The binder covered a surface of a Streptomyces DUF402 domain-containing protein formed mainly by strands, with neighbouring loops and part of a helix. This surface was rich in acidic side chains, interspersed with hydrophobic residues, histidines and arginines.

Target sequence: MAVAVTVLHRHWPDAPADGVRIGDVLMCDVDYPRHAGIRRYFWLLTYGVQLVYEPFGWAHDWYVDIVSFQRGRIDGIESITVHDRELDVVVEGHGPTYRLIDMDELADALERGKLTPAEAARALRDAQGFLEAFLHRGAPFPPPQLEQWFDAGHDYPALPDVRPRSRPC

Starting design, a minibinder of 79 residues: MSKEQREIFERLIKALKEEAKEIVETDEDKYDAKKNLKRAFYKYLSRFRFEAPGASKLALREFDRTADAYVQDLIRKLD

This is the structural model for those sequences.
């Protein structure tokens, strides 16, 4: 059952976005006119990750942020605040090739007190869990939980050489 | 690198520089600008790999290095 969620993110401090959650998957489409179009954000709430799909910007690689979630309510509607935890994973196409990046920024944030030791440790554990679940063991990428957002008759451009579903199928 | 691959390389580097300059000029939040610069870097690296599928590993590393040097220079200037 789909649940309406108000999404707050430091990148959208004055404009909360309208999201939809089905189980542990949260999705939100955000229009970035200055940056050439719509970005579809996915959050896997159990794994502590944000995956961004740009159907009109670039074809098939995935930018994954390690994030944390603060849950609440605003005017009777579920709210989820997303906090960036500095660590990112860039996945080539359907994987398994990836780069884990910004470990130095995580280290700097910890040293400067921007993140607590518990928050930094959780980011590392969430990154490991994500990598094990979706990249290290031959699982399909993008994560199968996302398929409902691509197979539900959404009118996204079918790029002839690249499709969001080229590997999960 | 073939002439066709060099043309793709130069076109994509030029496009990255134009997008990166716009990001720096329009994003007031330093963290937003940094994230969008990194995202642009990976976008154009992905596009080069896709548009020049016969490019050697050396050509891919050259694109990576050239794009990264430009983007990292801009990130340093934000600080």
């Amino acid at each position: 059952m789909a649940v309406a969620v108000t999404v707050l993110h430091r990148h959208w401090p004055d404009a909360p976005a309208d999201g939809v959650r089905i189980g542990d998957v949260l999705m939100c489409d955000v229009d970035y006119p200055r940056h050439a179009g719509i970005r579809r954000y996915f959050w896997l709430l159990t794994y502590g990750v944000q995956l961004v799909y740009e159907p009109f910007g670039w074809a098939h690689d995935w930018y994954v942020d390690i994030v944390s979630f603060q849950r609440g309510r605003i005017d009777g509607i579920e709210s989820i605040t997303v906090h960036d935890r500095e660590l990112d994973v860039v996945v080539e196409g359907h994987g398994p090739t990836y780069r884990l990046i910004d470990m130095d920024e995580l280290a700097d944030a910890l040293e400067r007190g921007k993140l607590t030791p518990a928050e930094a440790a959780r980011a590392l554990r969430d990154a490991q869990g994500f990598l094990e679940a979706f990249l290290h063991r031959g699982a399909p990428f993008p994560p199968p939980q996302l398929e409902q957002w691509f197979d539900a008759g959404h009118d996204y451009p079918a790029l002839p050489d690249v499709r969001p579903r080229s590997r999960p199928c | 690198m073939s002439k066709e691959q060099r043309e793709i390389f130069e076109r994509l580097i030029k496009a990255l520089k134009e997008e990166a300059k716009e990001i720096v000029e329009t994003d007031e939040d330093k963290y937003d600008a940094k994230k969008n610069l990194k995202r642009a870097f990976y976008k154009y690296l992905s596009r080069f790999r896709f548009e020049a599928p016969g490019a050697s590993k050396l050509a891919l590393r050259e694109f990576d290095r050239t794009a990264d040097a430009y983007v990292q220079d801009l990130i340093r200037k934000l600080d």

The binder's second helix supplied most of the initial contacts, and each candidate was made by mutating the best design so far. All structures and binding outcomes were computed rather than measured.

## Candidate 1: R39→N + R49→K

Predicted affinity following R39→N + R49→K turned out lower than that of the starting design. In the second helix, binder R39 had paired with target E54 and rested against Y63, despite lying near the target's own R39. The shorter asparagine found no lasting partner. Binder R49 had formed salt bridges with target D61 and E92, whereas lysine, in a different binding pose, touched target F56 and hydrogen-bonded to the backbone of P55 and G57. The loss could not be assigned to either mutation alone.

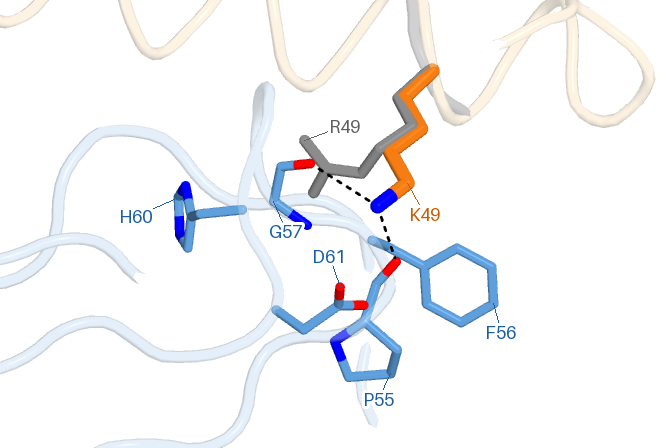
R49→K near target P55, F56, G57 and D61, with the old binder laid onto the new pose, the old side chain gray, the new one orange and target residues blue. These views use one predicted model apiece and draw its polar contacts as dashes; only those that persist from model to model count as bonds in the text.

## Candidate 2: K34→L

The binding prediction for K34→L was a loss. Binder K34, early in the second helix, had formed a salt bridge with target E105, which leucine cannot do. The variant could not be placed reliably on the target, so this explanation rested on the earlier structure.

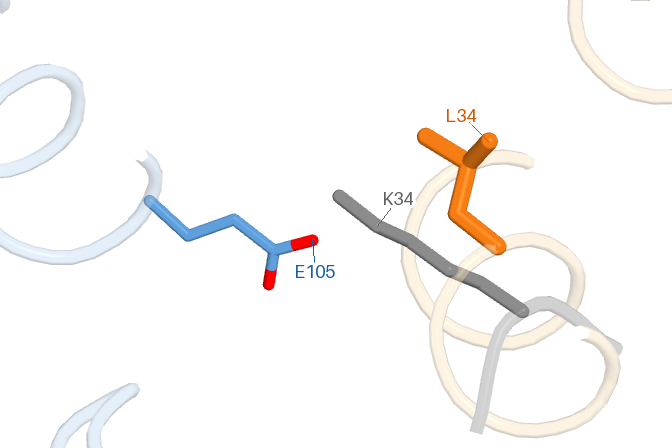
K34→L with target E105.

## Candidate 3: L45→Y

Swapping in L45→Y was predicted to leave an about equally good binder. This second-helix leucine had only grazed target R99, and tyrosine made no persistent contact, suggesting that the extra bulk went unused. Binder T26 also lost its packing against target R34.

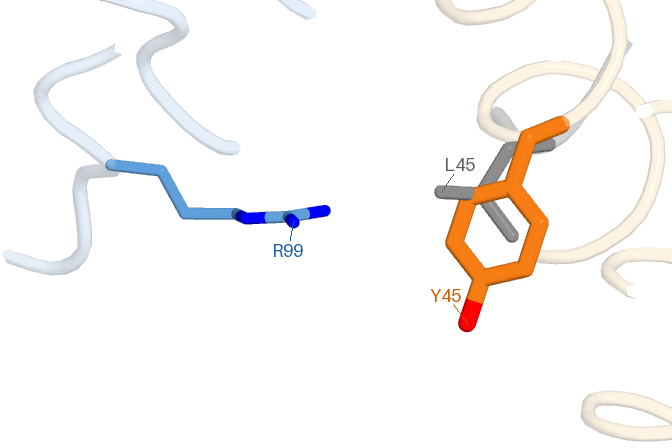
L45→Y with target R99.

## Candidate 4: F41→L

F41→L left the modelled interaction about as strong as before, and the starting design remained the best so far. Binder F41, a turn from position 45, had likewise only brushed target R99, and leucine had no stable partner. Binder T26 again lost contact with target R34 at no evident cost.

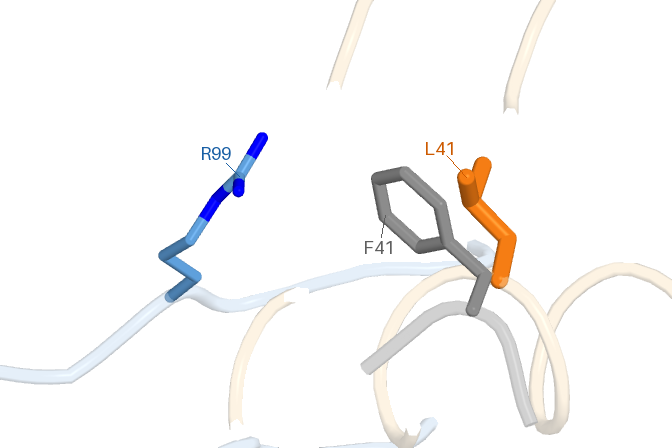
F41→L with target R99.

## Candidate 5: E22→L + D32→T

With E22→L + D32→T, predicted binding moved sharply upward. In the first helix, binder E22 had skimmed target R34, and leucine lightly touched R34 and H35. In the second, threonine preserved the packing of binder D32 against target H11 but not its hydrogen bond. These small changes did not explain so large a gain, although shedding negative charge near an acidic target may have helped. Both mutations were carried forward, their separate contributions unknown.

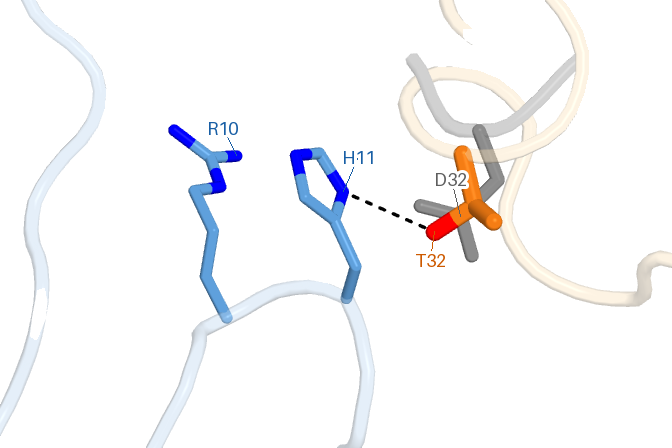
D32→T with target R10 and H11.

## Candidate 6: D27→S

Computed affinity following D27→S turned out far lower than that of candidate 5. Binder D27, in the loop joining the first two helices, had hydrogen-bonded to target H35 and lain against it. Serine held no lasting contact, perhaps because its short, neutral side chain could not replace the carboxylate.

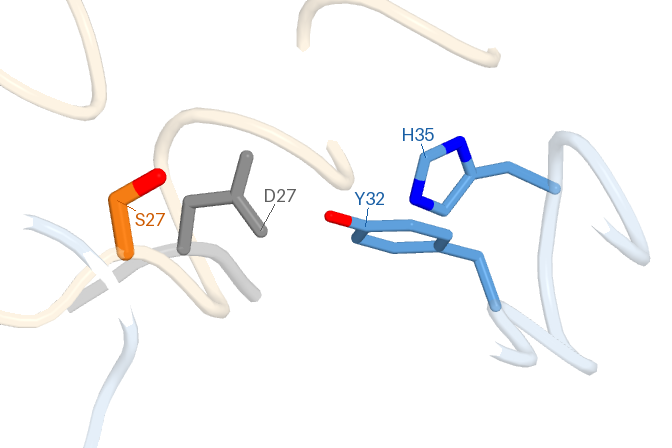
D27→S with target Y32 and H35.

## Candidate 7: N36→I

For N36→I, the prediction was a loss of binding. Binder N36, in the second helix, had touched target H35 and hydrogen-bonded to target R39. Isoleucine, whose side chain cannot form such bonds, leaned on target R34 instead. The pose shifted, with binder L22 and D27 also engaging R34. Binder I23 lost its packing and D27 its hydrogen bond with target H35, and binder Y31 parted from target D84. The asparagine therefore seemed to help align the binder.

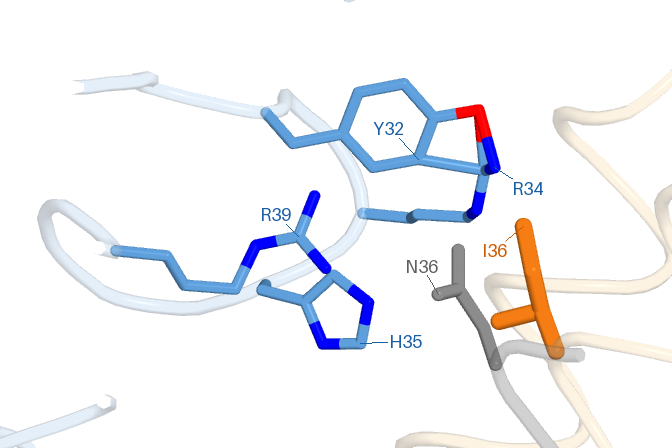
N36→I with target Y32, R34, H35 and R39.

## Candidate 8: K34→E

Introducing K34→E was expected to give a weaker binder. The salt bridge to target E105 gave way to a close approach of negative charges, and a new hydrogen bond from binder T32 to the backbone of target H11 evidently did not compensate. Together with the leucine result, this suggested a preference for positive charge at position 34.

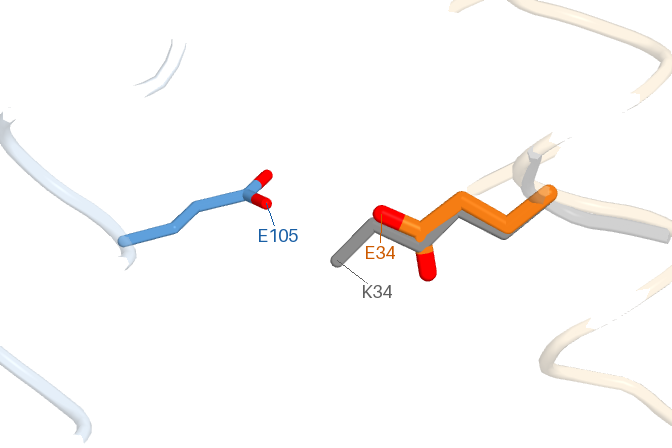
K34→E with target E105.

## Candidate 9: R39→Y

R39→Y strengthened the predicted interaction. In the best design so far, binder R39 had paired with target D65 and touched Y63, but still lay near the like-charged target R39. Tyrosine packed against target R39, V52 and Y63 and hydrogen-bonded to Q50 and D65. It probably relieved repulsion while filling the site and keeping a polar tip, whereas the asparagine of candidate 1 had removed the charge without supplying contacts. The mutation was carried forward.

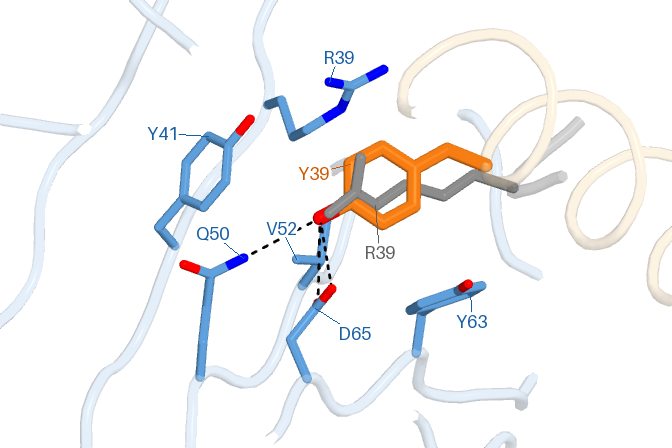
R39→Y with target R39, Q50, V52, Y63 and D65.

## Candidate 10: D27→S

When D27→S was made in the design carrying Y39, predicted binding moved steeply downward. Binder D27 had still hydrogen-bonded to target H35, and the serine variant had no dependable pose. The repeated result supported an anchoring role for this aspartate.

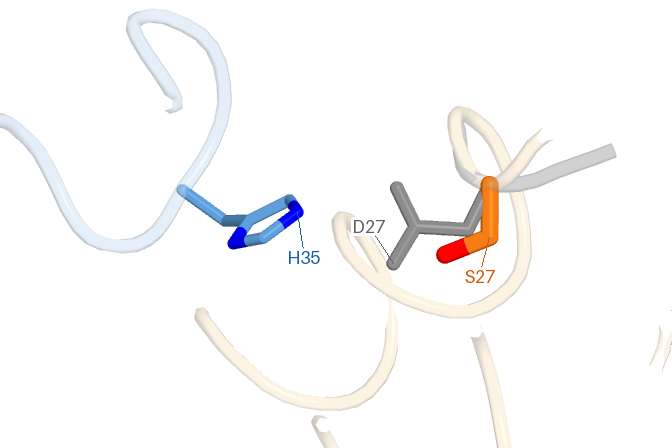
D27→S with target H35, the variant laid onto the earlier design's pose.

## Candidate 11: N36→D

Modelled affinity following N36→D turned out lower. Aspartate might have seemed a natural partner for target R39, yet it lost the asparagine's contacts with R39 and H35 and only grazed target Y32. Binder D27 gained a salt bridge to target R34, as it had with isoleucine at position 36. Since aspartate and asparagine are similar in size, the neutral amide itself appeared to matter.

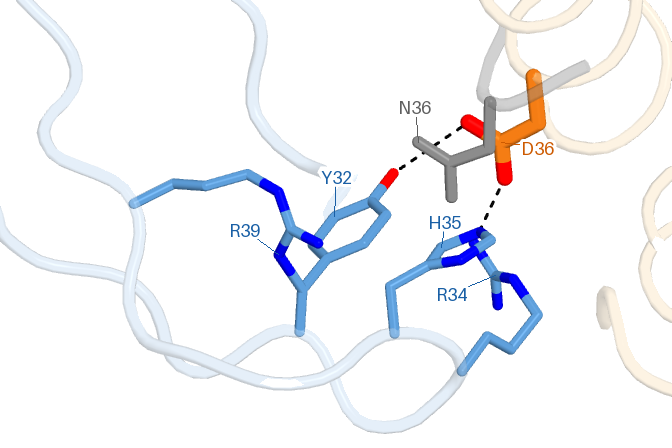
N36→D with target Y32, R34, H35 and R39.

## Candidate 12: F50→A

The binding prediction for F50→A was essentially no change, and the mutation was not kept. Late in the second helix, binder F50 had rested on target H60, which alanine scarcely reached. Binder D29 and Y31 gained packing against target H11 and H9, respectively. Either the ring contributed little or these distant contacts offset its removal.

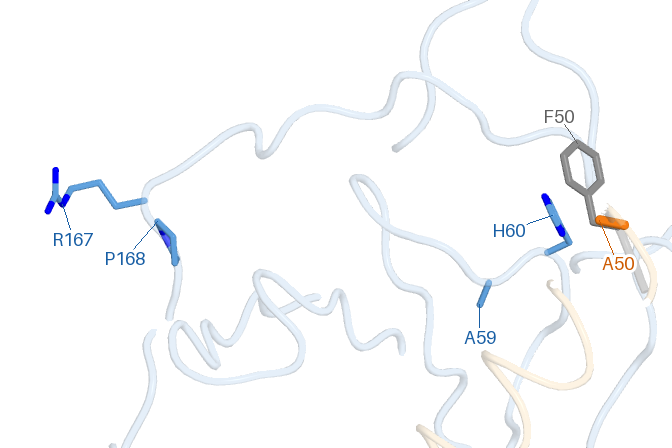
F50→A with target A59, H60, R167 and P168.

## Candidate 13: K35→N + L45→E

Swapping in K35→N + L45→E was predicted to leave a far weaker binder. From the second helix, binder K35 had bridged target D65, D84 and D88. Asparagine kept the packing on target H11 and hydrogen-bonded to it, but no longer engaged the acidic cluster. Binder E45 formed a salt bridge with target R99, which leucine had merely brushed, while binder D64 lost its own bridge to that arginine. Binder R49 also lost its bridge to target E92 and approached the like-charged R99. Either mutation could thus have caused the decline.

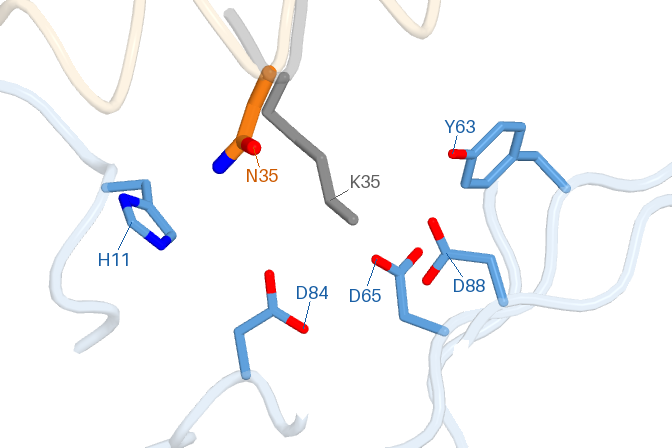
K35→N with target H11, Y63, D65, D84 and D88.

## Candidate 14: D64→E

D64→E strengthened the computed interaction and was carried forward. At this position in the binder's third helix, aspartate and glutamate each formed a salt bridge with target R99, so the contacts alone did not explain the gain. The extra methylene group may have allowed a more relaxed pairing.

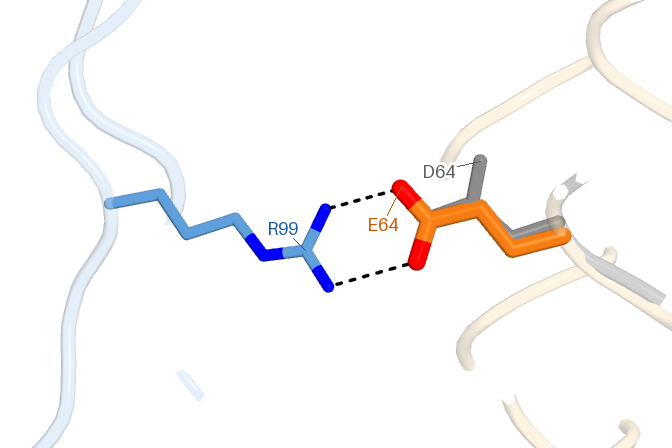
D64→E with target R99.

## Candidate 15: R49→Q

With R49→Q, predicted binding fell far below that of candidate 14. Binder R49 had formed salt bridges with target D61 and E92, whereas neutral glutamine made only glancing contact with D61. The lost charge pairing probably outweighed a new hydrogen bond from binder S46 to the backbone of target H60.

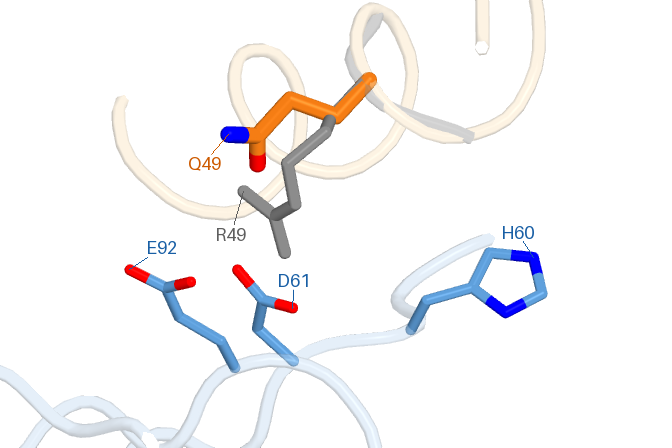
R49→Q with target H60, D61 and E92.

## Candidate 16: A15→E + D29→L

Predicted affinity following A15→E + D29→L turned out about the same, and neither mutation was kept. Position 15, in the binder's first helix, had no sustained target contact before or after. In the loop, binder D29 had hydrogen-bonded to target H11, while leucine packed against target P13. Binder K35 and K43 gained packing on target H11 and E54, respectively, so the exchanges may have balanced.

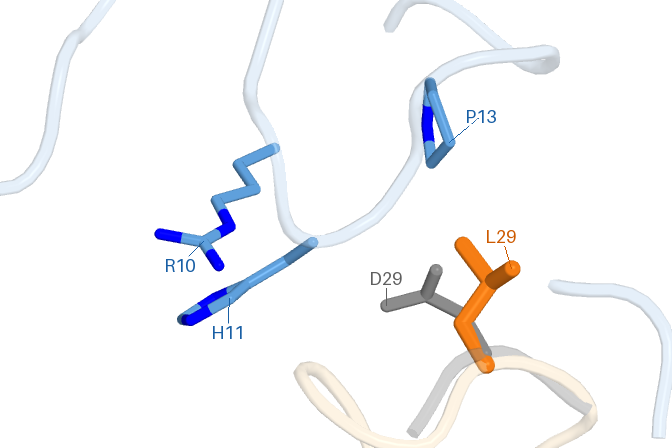
D29→L with target R10, H11 and P13.

## The final design and the target's preferences

The best design overall was candidate 14, which carried E22→L + D32→T + R39→Y + D64→E. Its interface was modelled with confidence, and it was predicted to bind far better than the starting design.

Final sequence: MSKEQREIFERLIKALKEEAKLIVETDEDKYTAKKNLKYAFYKYLSRFRFEAPGASKLALREFERTADAYVQDLIRKLD

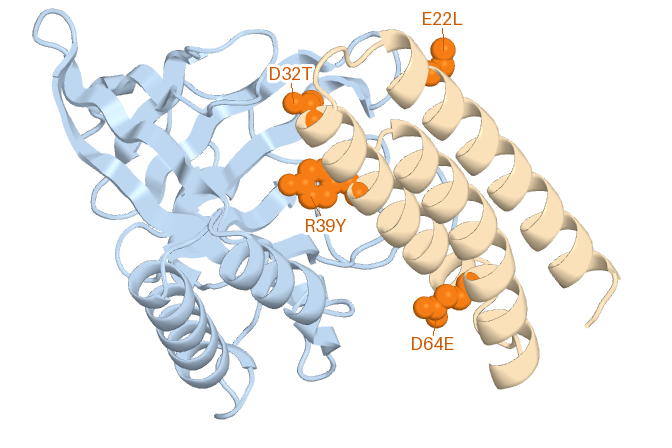
The whole final complex, with the target pale blue, the binder pale orange and the side chains that differ from the start as orange spheres.

The predictions favored a second helix that presented long, positive side chains to the target's acids: K34 to E105, R49 to D61 and E92, and probably K35 to D65, D84 and D88. Near target R39, they preferred neutral side chains able to hydrogen-bond, namely tyrosine at binder position 39 and asparagine at 36. Outside this helix, they favored aspartate at 27 for target H35 and glutamate at 64 for target R99. Binder L22 and T32 were supported only as a pair. Binder K38, paired with target D102 and E105, and binder Y42, lying on target Y63, V90 and I101, also belonged to the interface but were never varied.

The predictions argued against removing the positive charges that faced acidic partners, shortening binder D27 to serine, or replacing the amide of N36. The single substitutions tried at binder positions 41, 45 and 50 were tolerated but offered no predicted advantage.